An antibody Fv against a nuclear transport factor 2 family protein

The surface covered by the binder consisted mainly of two helical stretches, together with adjoining loop residues and the start of a strand. It belongs to a nuclear transport factor 2 family protein from Marinicella, of which the sequence shown may be a single domain. All structures and changes in binding described here were predicted by computation, and none was measured.

Target sequence: MHTTDVAQKYFDLSNQAELATIADLIHPQATYSSDNTGLYYGRKSIMQMMQQFFALHQSLHWHIDSLKQLSDHIVEIEFTCKYITADDQGSRQGIERIVAVDGQIRHIEVQAINS

Starting design: VH: EVQLVESGAEVVKPGASVKMSCKASGYTFTNYYMHWIKQTPGQGLEWIGAINPKTGRTSYTQKFKVKATLTSDKSSSTAYMQLSSLTSEDSAVYFCARANHNGAYFATYWGQGTSVTVSS VL: DIVMTQSPASLTVSLGQRATISCRASKSDEDLDEIQVHWYQQRPGQPPKLLIYLANKLESGVPARFNGSGSGTDFTLNIHPVEEEDAATYYCQHTDLTLATFGSGTKLEIK

Numbering is sequential along each chain. In the starting model, heavy-chain CDR-H1 and CDR-H2 met target Q16, A17 and E18, while CDR-H3 lay against target A55 and H57. The light chain covered the target helix from K44 to L56 and also reached target L19. Each variant was built on the best design so far and compared with it.

1. The mutation of N to F at heavy-chain position 102, in CDR-H3, was predicted to bind better. The asparagine had contributed a backbone-to-backbone hydrogen bond with target H57. Phenylalanine kept this bond and added packing against target A17, F54, S59 and L60, although light-chain L32 lost touch with target Q48. The gain probably came from covering a largely nonpolar patch with an aromatic ring. The mutation was carried forward.

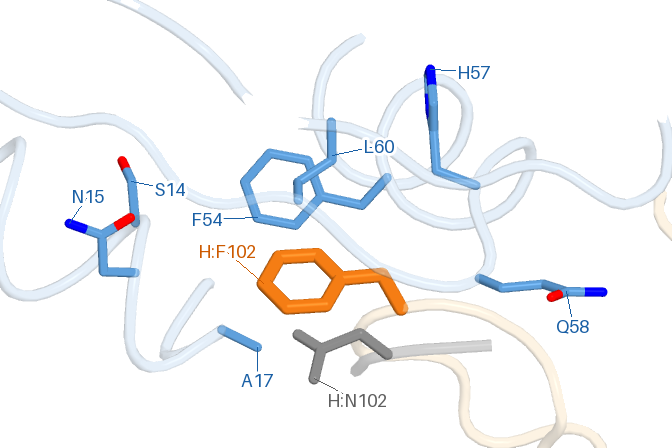
Heavy-chain N to F at position 102 near target A17, F54, H57 and L60, with the old side chain gray, the new one orange and target residues blue. Dashes in these pictures mark polar contacts in a single prediction; the text counts only contacts that most of the models share.

2. Changing K to G at heavy-chain position 54, in CDR-H2, left predicted binding about the same. Lysine had rested against target Q16, whereas glycine made no lasting contact. That packing thus appeared to contribute little, and the best design so far kept its lysine.

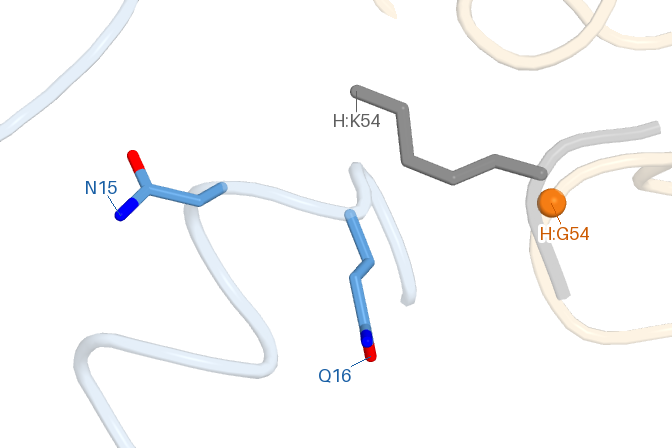
Heavy-chain K to G at position 54, beside target N15 and Q16.

3. A variant combining F to L at heavy-chain position 102 with E to D at light-chain position 34 was disfavored by the calculation. Leucine preserved the backbone bond to target H57 and packed against target F54, Q58, S59 and L60, but no longer reached target A17. In CDR-L1, the backbone of the glutamate had bonded to target Q48, while aspartate held no stable contact. Either loss could have mattered, and neither mutation was kept.

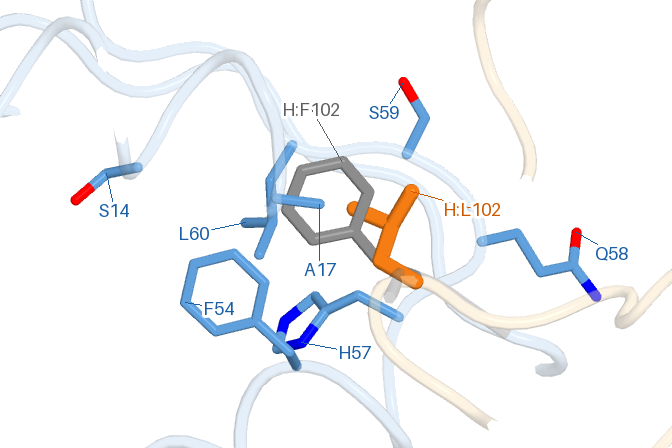
Heavy-chain F to L at position 102, among target A17, F54, H57, Q58, S59 and L60.

4. With N to T at heavy-chain position 52, in CDR-H2, the design was predicted to bind far more weakly. Asparagine had formed hydrogen bonds to both the backbone of target Q16 and target E18; threonine merely lay against the latter. Elsewhere, heavy-chain Y32 lost its bond to the backbone of target Q58, and light-chain L97 its packing on target Q51. The shorter, branched side chain apparently could not reproduce the bonding geometry of the amide, and it was discarded.

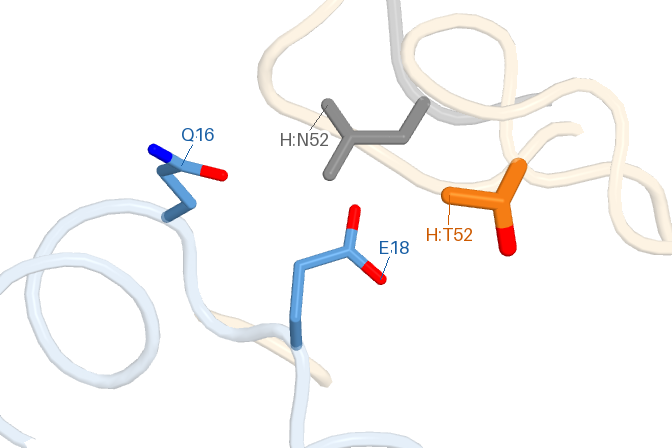
Heavy-chain N to T at position 52, next to target Q16 and E18.

5. The predicted effect of R to Y at heavy-chain position 57, together with F to I at heavy-chain position 102, was negative. Tyrosine packed against target E18 and A20, but could not replace the arginine's salt bridge with that glutamate. Isoleucine retained the backbone bond to target H57 and touched target F54, Q58 and S59, while giving up target A17 and L60. The lost charge pair and the reduced nonpolar coverage were both plausible causes. The pair was not retained.

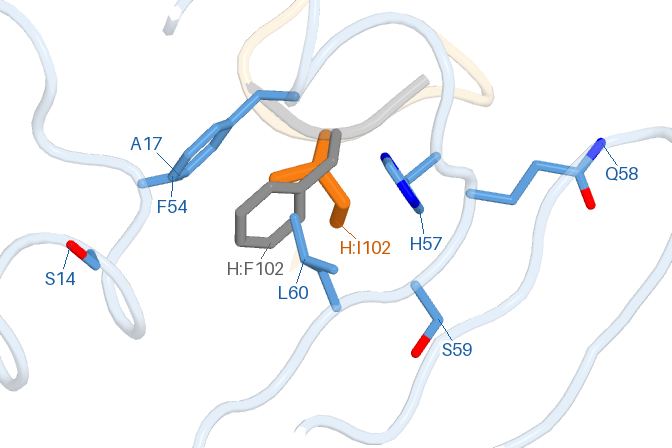
Heavy-chain F to I at position 102, with target A17, F54, H57, Q58, S59 and L60 around it.

6. Two light-chain mutations in CDR-L1, E to K at position 30 and Q to V at position 36, together made no appreciable difference to predicted binding. Lysine gave up the glutamate's salt bridge with target K44. Valine only grazed target Q51 and Q52, where glutamine had packed against and hydrogen-bonded to the former. These polar contacts seemed dispensable, though opposing effects could have cancelled. The best design so far was unchanged.

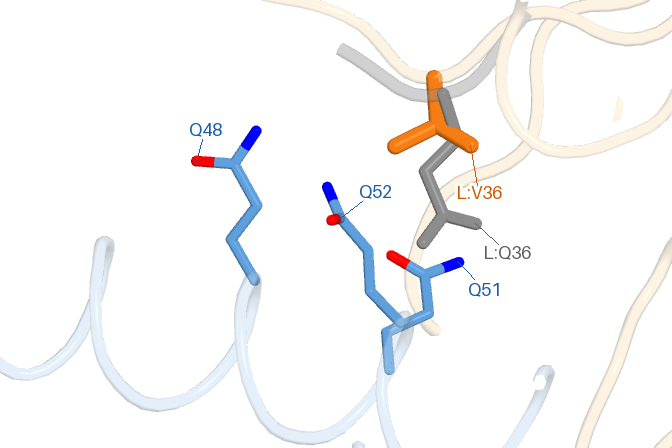
Light-chain Q to V at position 36, facing target Q48, Q51 and Q52.

7. Mutation of G to T at heavy-chain position 103, in CDR-H3, was strongly disfavored by the calculation. Glycine had scarcely touched target A17, whereas threonine packed against target A17 and F54. Some other contacts appeared nearby, but heavy-chain F102 lost its backbone bond to target H57, and heavy-chain N100 and F106 lost their packing on target Q58 and A55, respectively. A side chain here seemed to disturb the seating of the loop, so glycine remained.

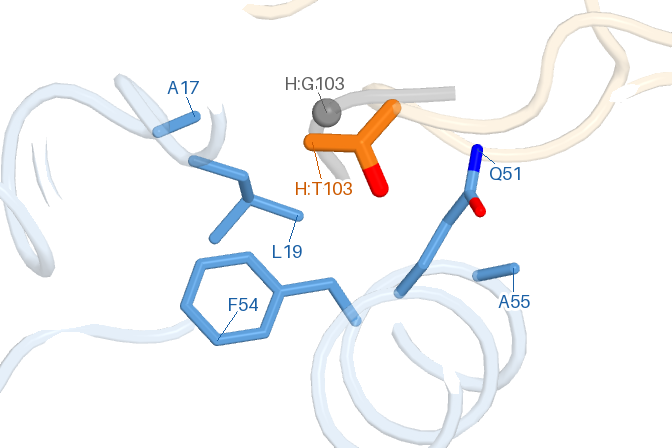
Heavy-chain G to T at position 103, near target A17, L19, Q51, F54 and A55.

8. The variant carrying F to R at heavy-chain position 106, also in CDR-H3, was predicted to bind much worse. Phenylalanine had packed against target A55, which arginine hardly reached. Heavy-chain T55 and N100 also lost packing, although light-chain D33 gained contacts with target K44 and Q48. A flexible, charged side chain was presumably a poor partner for an alanine methyl group, and the ring may also have supported the loop. The mutation was dropped.

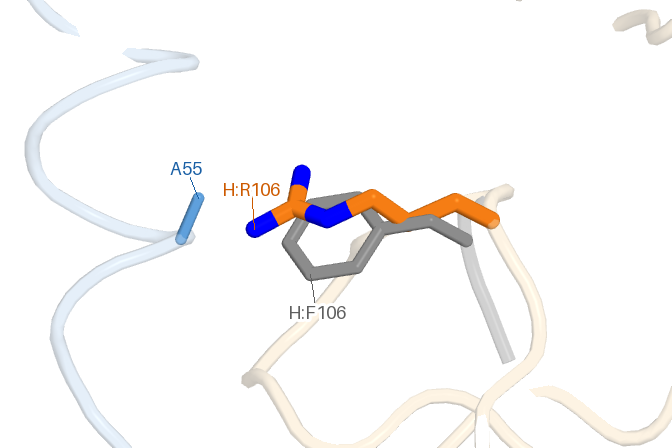
Heavy-chain F to R at position 106, opposite target A55.

9. For N to G at heavy-chain position 52, the predicted effect was strongly negative. Both hydrogen bonds of the asparagine disappeared, leaving only a marginal contact with target E18. Heavy-chain Y33 switched its bond from the backbone of target A17 to target E18, and heavy-chain R57 gained contacts with target A20 and D24. These did not compensate. Since threonine had also fared badly, the likely cause was loss of the amide's bonds, and asparagine was retained.

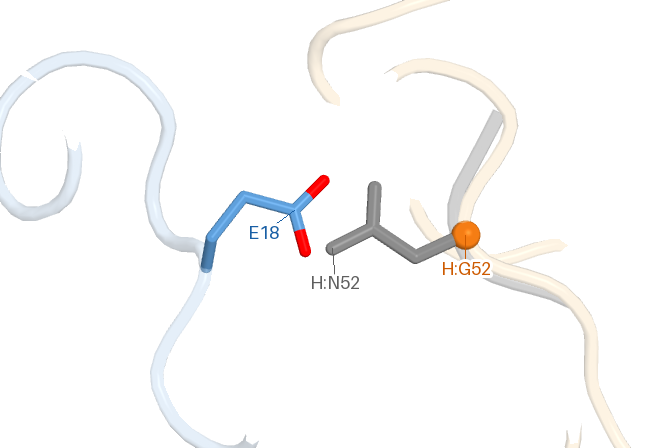
Heavy-chain N to G at position 52 near target E18, with the old binder laid onto the new pose.

10. Combining E to L at light-chain position 34 with Y to H at light-chain position 53 gave a variant predicted to bind far more weakly. Leucine packed against target Q48 in place of the earlier backbone hydrogen bond. At position 53, in the framework, tyrosine had only brushed target A55, and histidine made no persistent contact. These modest changes did not readily explain so large an effect, which could not be assigned to either mutation. Both were set aside.

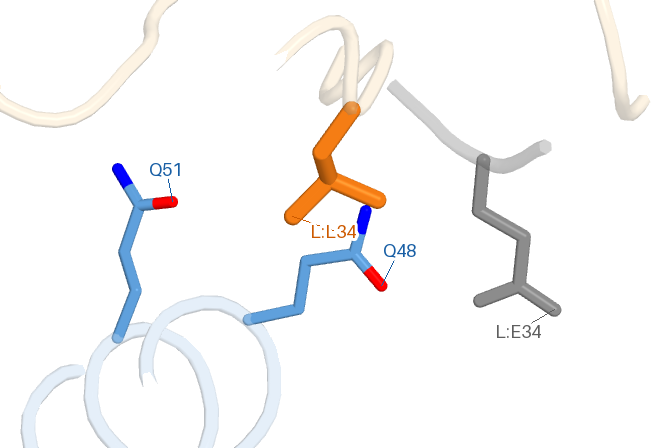
Light-chain E to L at position 34 near target Q48 and Q51, with the old binder superimposed on the new pose.

11. The calculation heavily disfavored G to L at heavy-chain position 103. Glycine had sat just within reach of target A17, but with leucine no reliable pose was obtained, so new contacts could not be read. Taken with the threonine variant, this suggested that the position lacked room for a bulky side chain or needed the backbone freedom of glycine. The mutation was not carried forward.

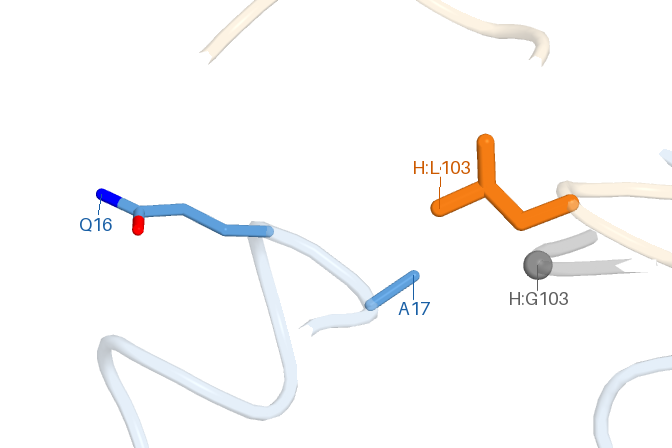
Heavy-chain G to L at position 103, beside target Q16 and A17.

12. Predicted binding was essentially unaffected by L to I at light-chain position 97, in CDR-L3. Leucine had packed against target L19, A20, M47 and Q51, and isoleucine kept all but the alanine. Light-chain L54 gained packing on target Q52, while heavy-chain Y32 and N100 lost their contacts with target Q58. This mostly hydrophobic patch appeared to accept either isomer, and leucine stayed.

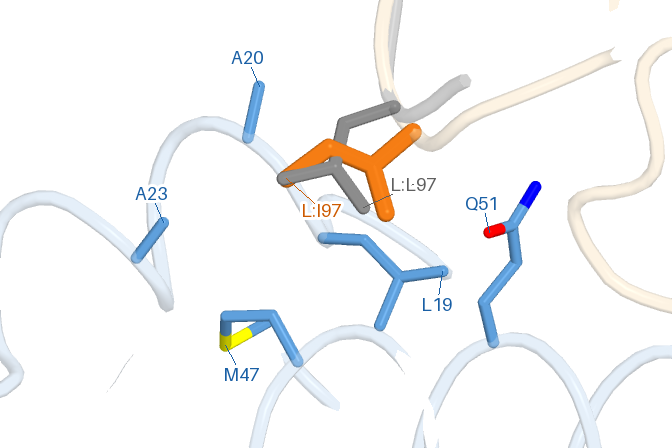
Light-chain L to I at position 97, against target L19, A20, A23, M47 and Q51.

13. With Q to I at light-chain position 36, the design was predicted to bind more tightly. Isoleucine exchanged the glutamine's hydrogen bond to target Q51 for broader packing across target Q48, Q51 and Q52. Light-chain D33 gained a salt bridge with target K44 and light-chain L54 met target Q52, while light-chain D96 lost its backbone bond to target Q51. Isoleucine may have covered the aliphatic stems of these glutamines, which the smaller valine had scarcely reached. This variant became the best design so far.

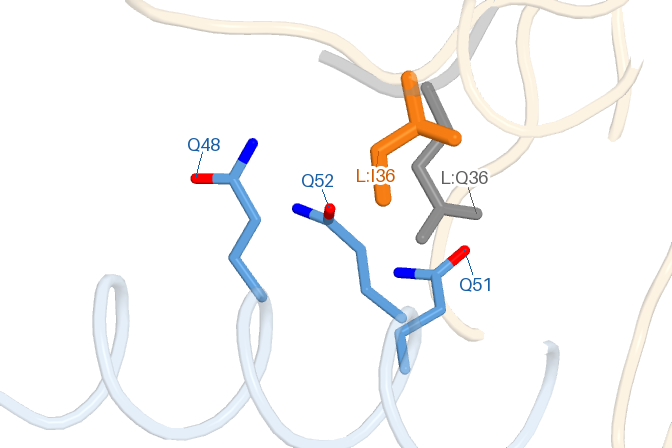
Light-chain Q to I at position 36, alongside target Q48, Q51 and Q52.

14. A variant with N to S at heavy-chain position 52 and D to L at light-chain position 96 was predicted to bind much worse. Serine lost both bonds to target Q16 and E18 and made no regular contact. In CDR-L3, leucine packed against target K44, whereas aspartate had only skimmed target Q51. The binder shifted on the target, and heavy-chain Y32, Y33 and T55 lost contacts as others formed elsewhere. The result agreed with the earlier replacements of this asparagine, though the light-chain mutation may have contributed. Neither was kept.

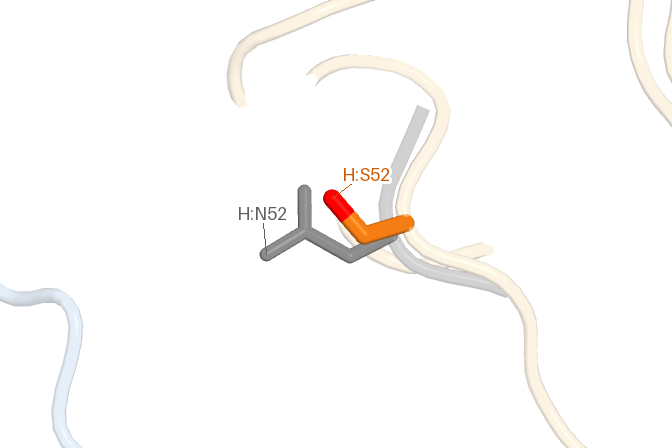
Heavy-chain N to S at position 52, with the old binder laid onto the new pose and no target residue close enough to be drawn.

15. The predicted effect of N to D at heavy-chain position 100 with H to Y at heavy-chain position 101, both in CDR-H3, was markedly negative. Aspartate hydrogen-bonded to target Q58, against which asparagine had packed. Tyrosine lay against target A55, H57 and Q58 but lacked the histidine's bond to the backbone of target A55, and heavy-chain F102 lost touch with target S59. The contacts alone did not account for the size of the loss; partial burial of a charge or crowding by the larger ring were possibilities. The variant was discarded.

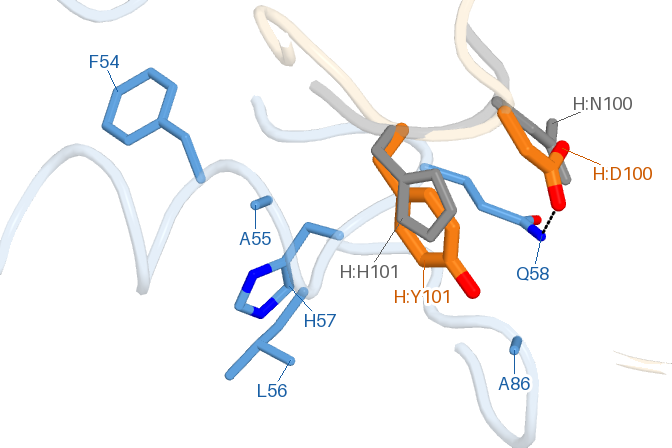
Heavy-chain H to Y at position 101 and N to D at position 100, near target A55, H57 and Q58.

16. Pairing Y to F at heavy-chain position 32 with H to G at heavy-chain position 101 was favored by the calculation. In CDR-H1, phenylalanine packed against target Q58 instead of bonding to its backbone, a role taken over by heavy-chain N31. Glycine gave up the histidine's bond and packing at target A55, but heavy-chain A104 now packed there. Heavy-chain N100 and F102 and light-chain I36 each lost some packing. Removing bulk may have let CDR-H3 settle more comfortably, although neither mutation was tested alone. Both were carried forward.

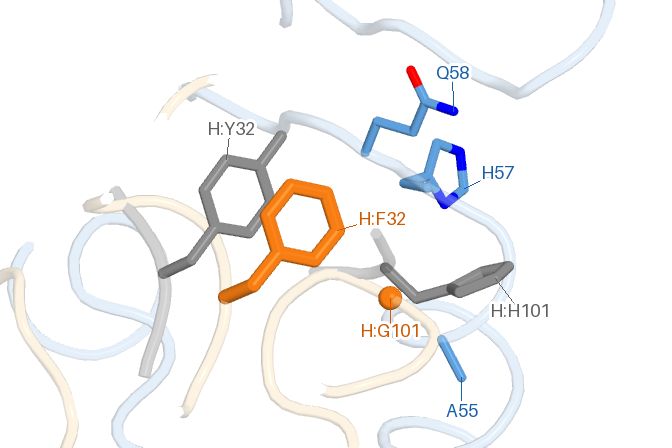
Heavy-chain H to G at position 101 and Y to F at position 32, near target A55, H57 and Q58.

The best design overall was that of variant 16, which was predicted to bind far better than the starting design and had a confidently modelled interface. It carried heavy-chain F32, G101 and F102 and light-chain I36.

Final design: VH: EVQLVESGAEVVKPGASVKMSCKASGYTFTNFYMHWIKQTPGQGLEWIGAINPKTGRTSYTQKFKVKATLTSDKSSSTAYMQLSSLTSEDSAVYFCARANGFGAYFATYWGQGTSVTVSS VL: DIVMTQSPASLTVSLGQRATISCRASKSDEDLDEIIVHWYQQRPGQPPKLLIYLANKLESGVPARFNGSGSGTDFTLNIHPVEEEDAATYYCQHTDLTLATFGSGTKLEIK

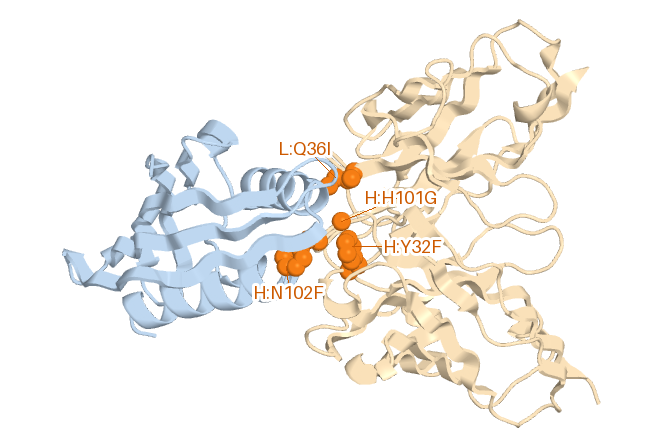
The final complex, with the target pale blue, the binder pale orange and the side chains that differ from the start shown as orange spheres.

On this target, the predictions favored a polar anchor flanked by well-fitted nonpolar packing. The anchor was heavy-chain N52, whose amide bonded to target Q16 and E18, accompanied by heavy-chain Y33, T55 and R57. In CDR-H3 they favored phenylalanine at heavy-chain position 102, covering target A17, F54 and L60 with its backbone bonded to target H57, then glycine at 103 and phenylalanine at 106 against target A55. Heavy-chain F32 and G101 were favored as a pair. In the light chain, leucine or isoleucine at 97 suited target L19 and M47, and isoleucine was preferred to glutamine at 36, although its packing was not a firm feature of the final model. The calculations argued against shortening heavy-chain N52, adding bulk at heavy-chain 103 or putting arginine at heavy-chain 106. Less certainly, because these mutations came in pairs, they also argued against aliphatic residues at heavy-chain 102, removing the charge at heavy-chain 57, combining heavy-chain D100 with Y101, and replacing light-chain E34.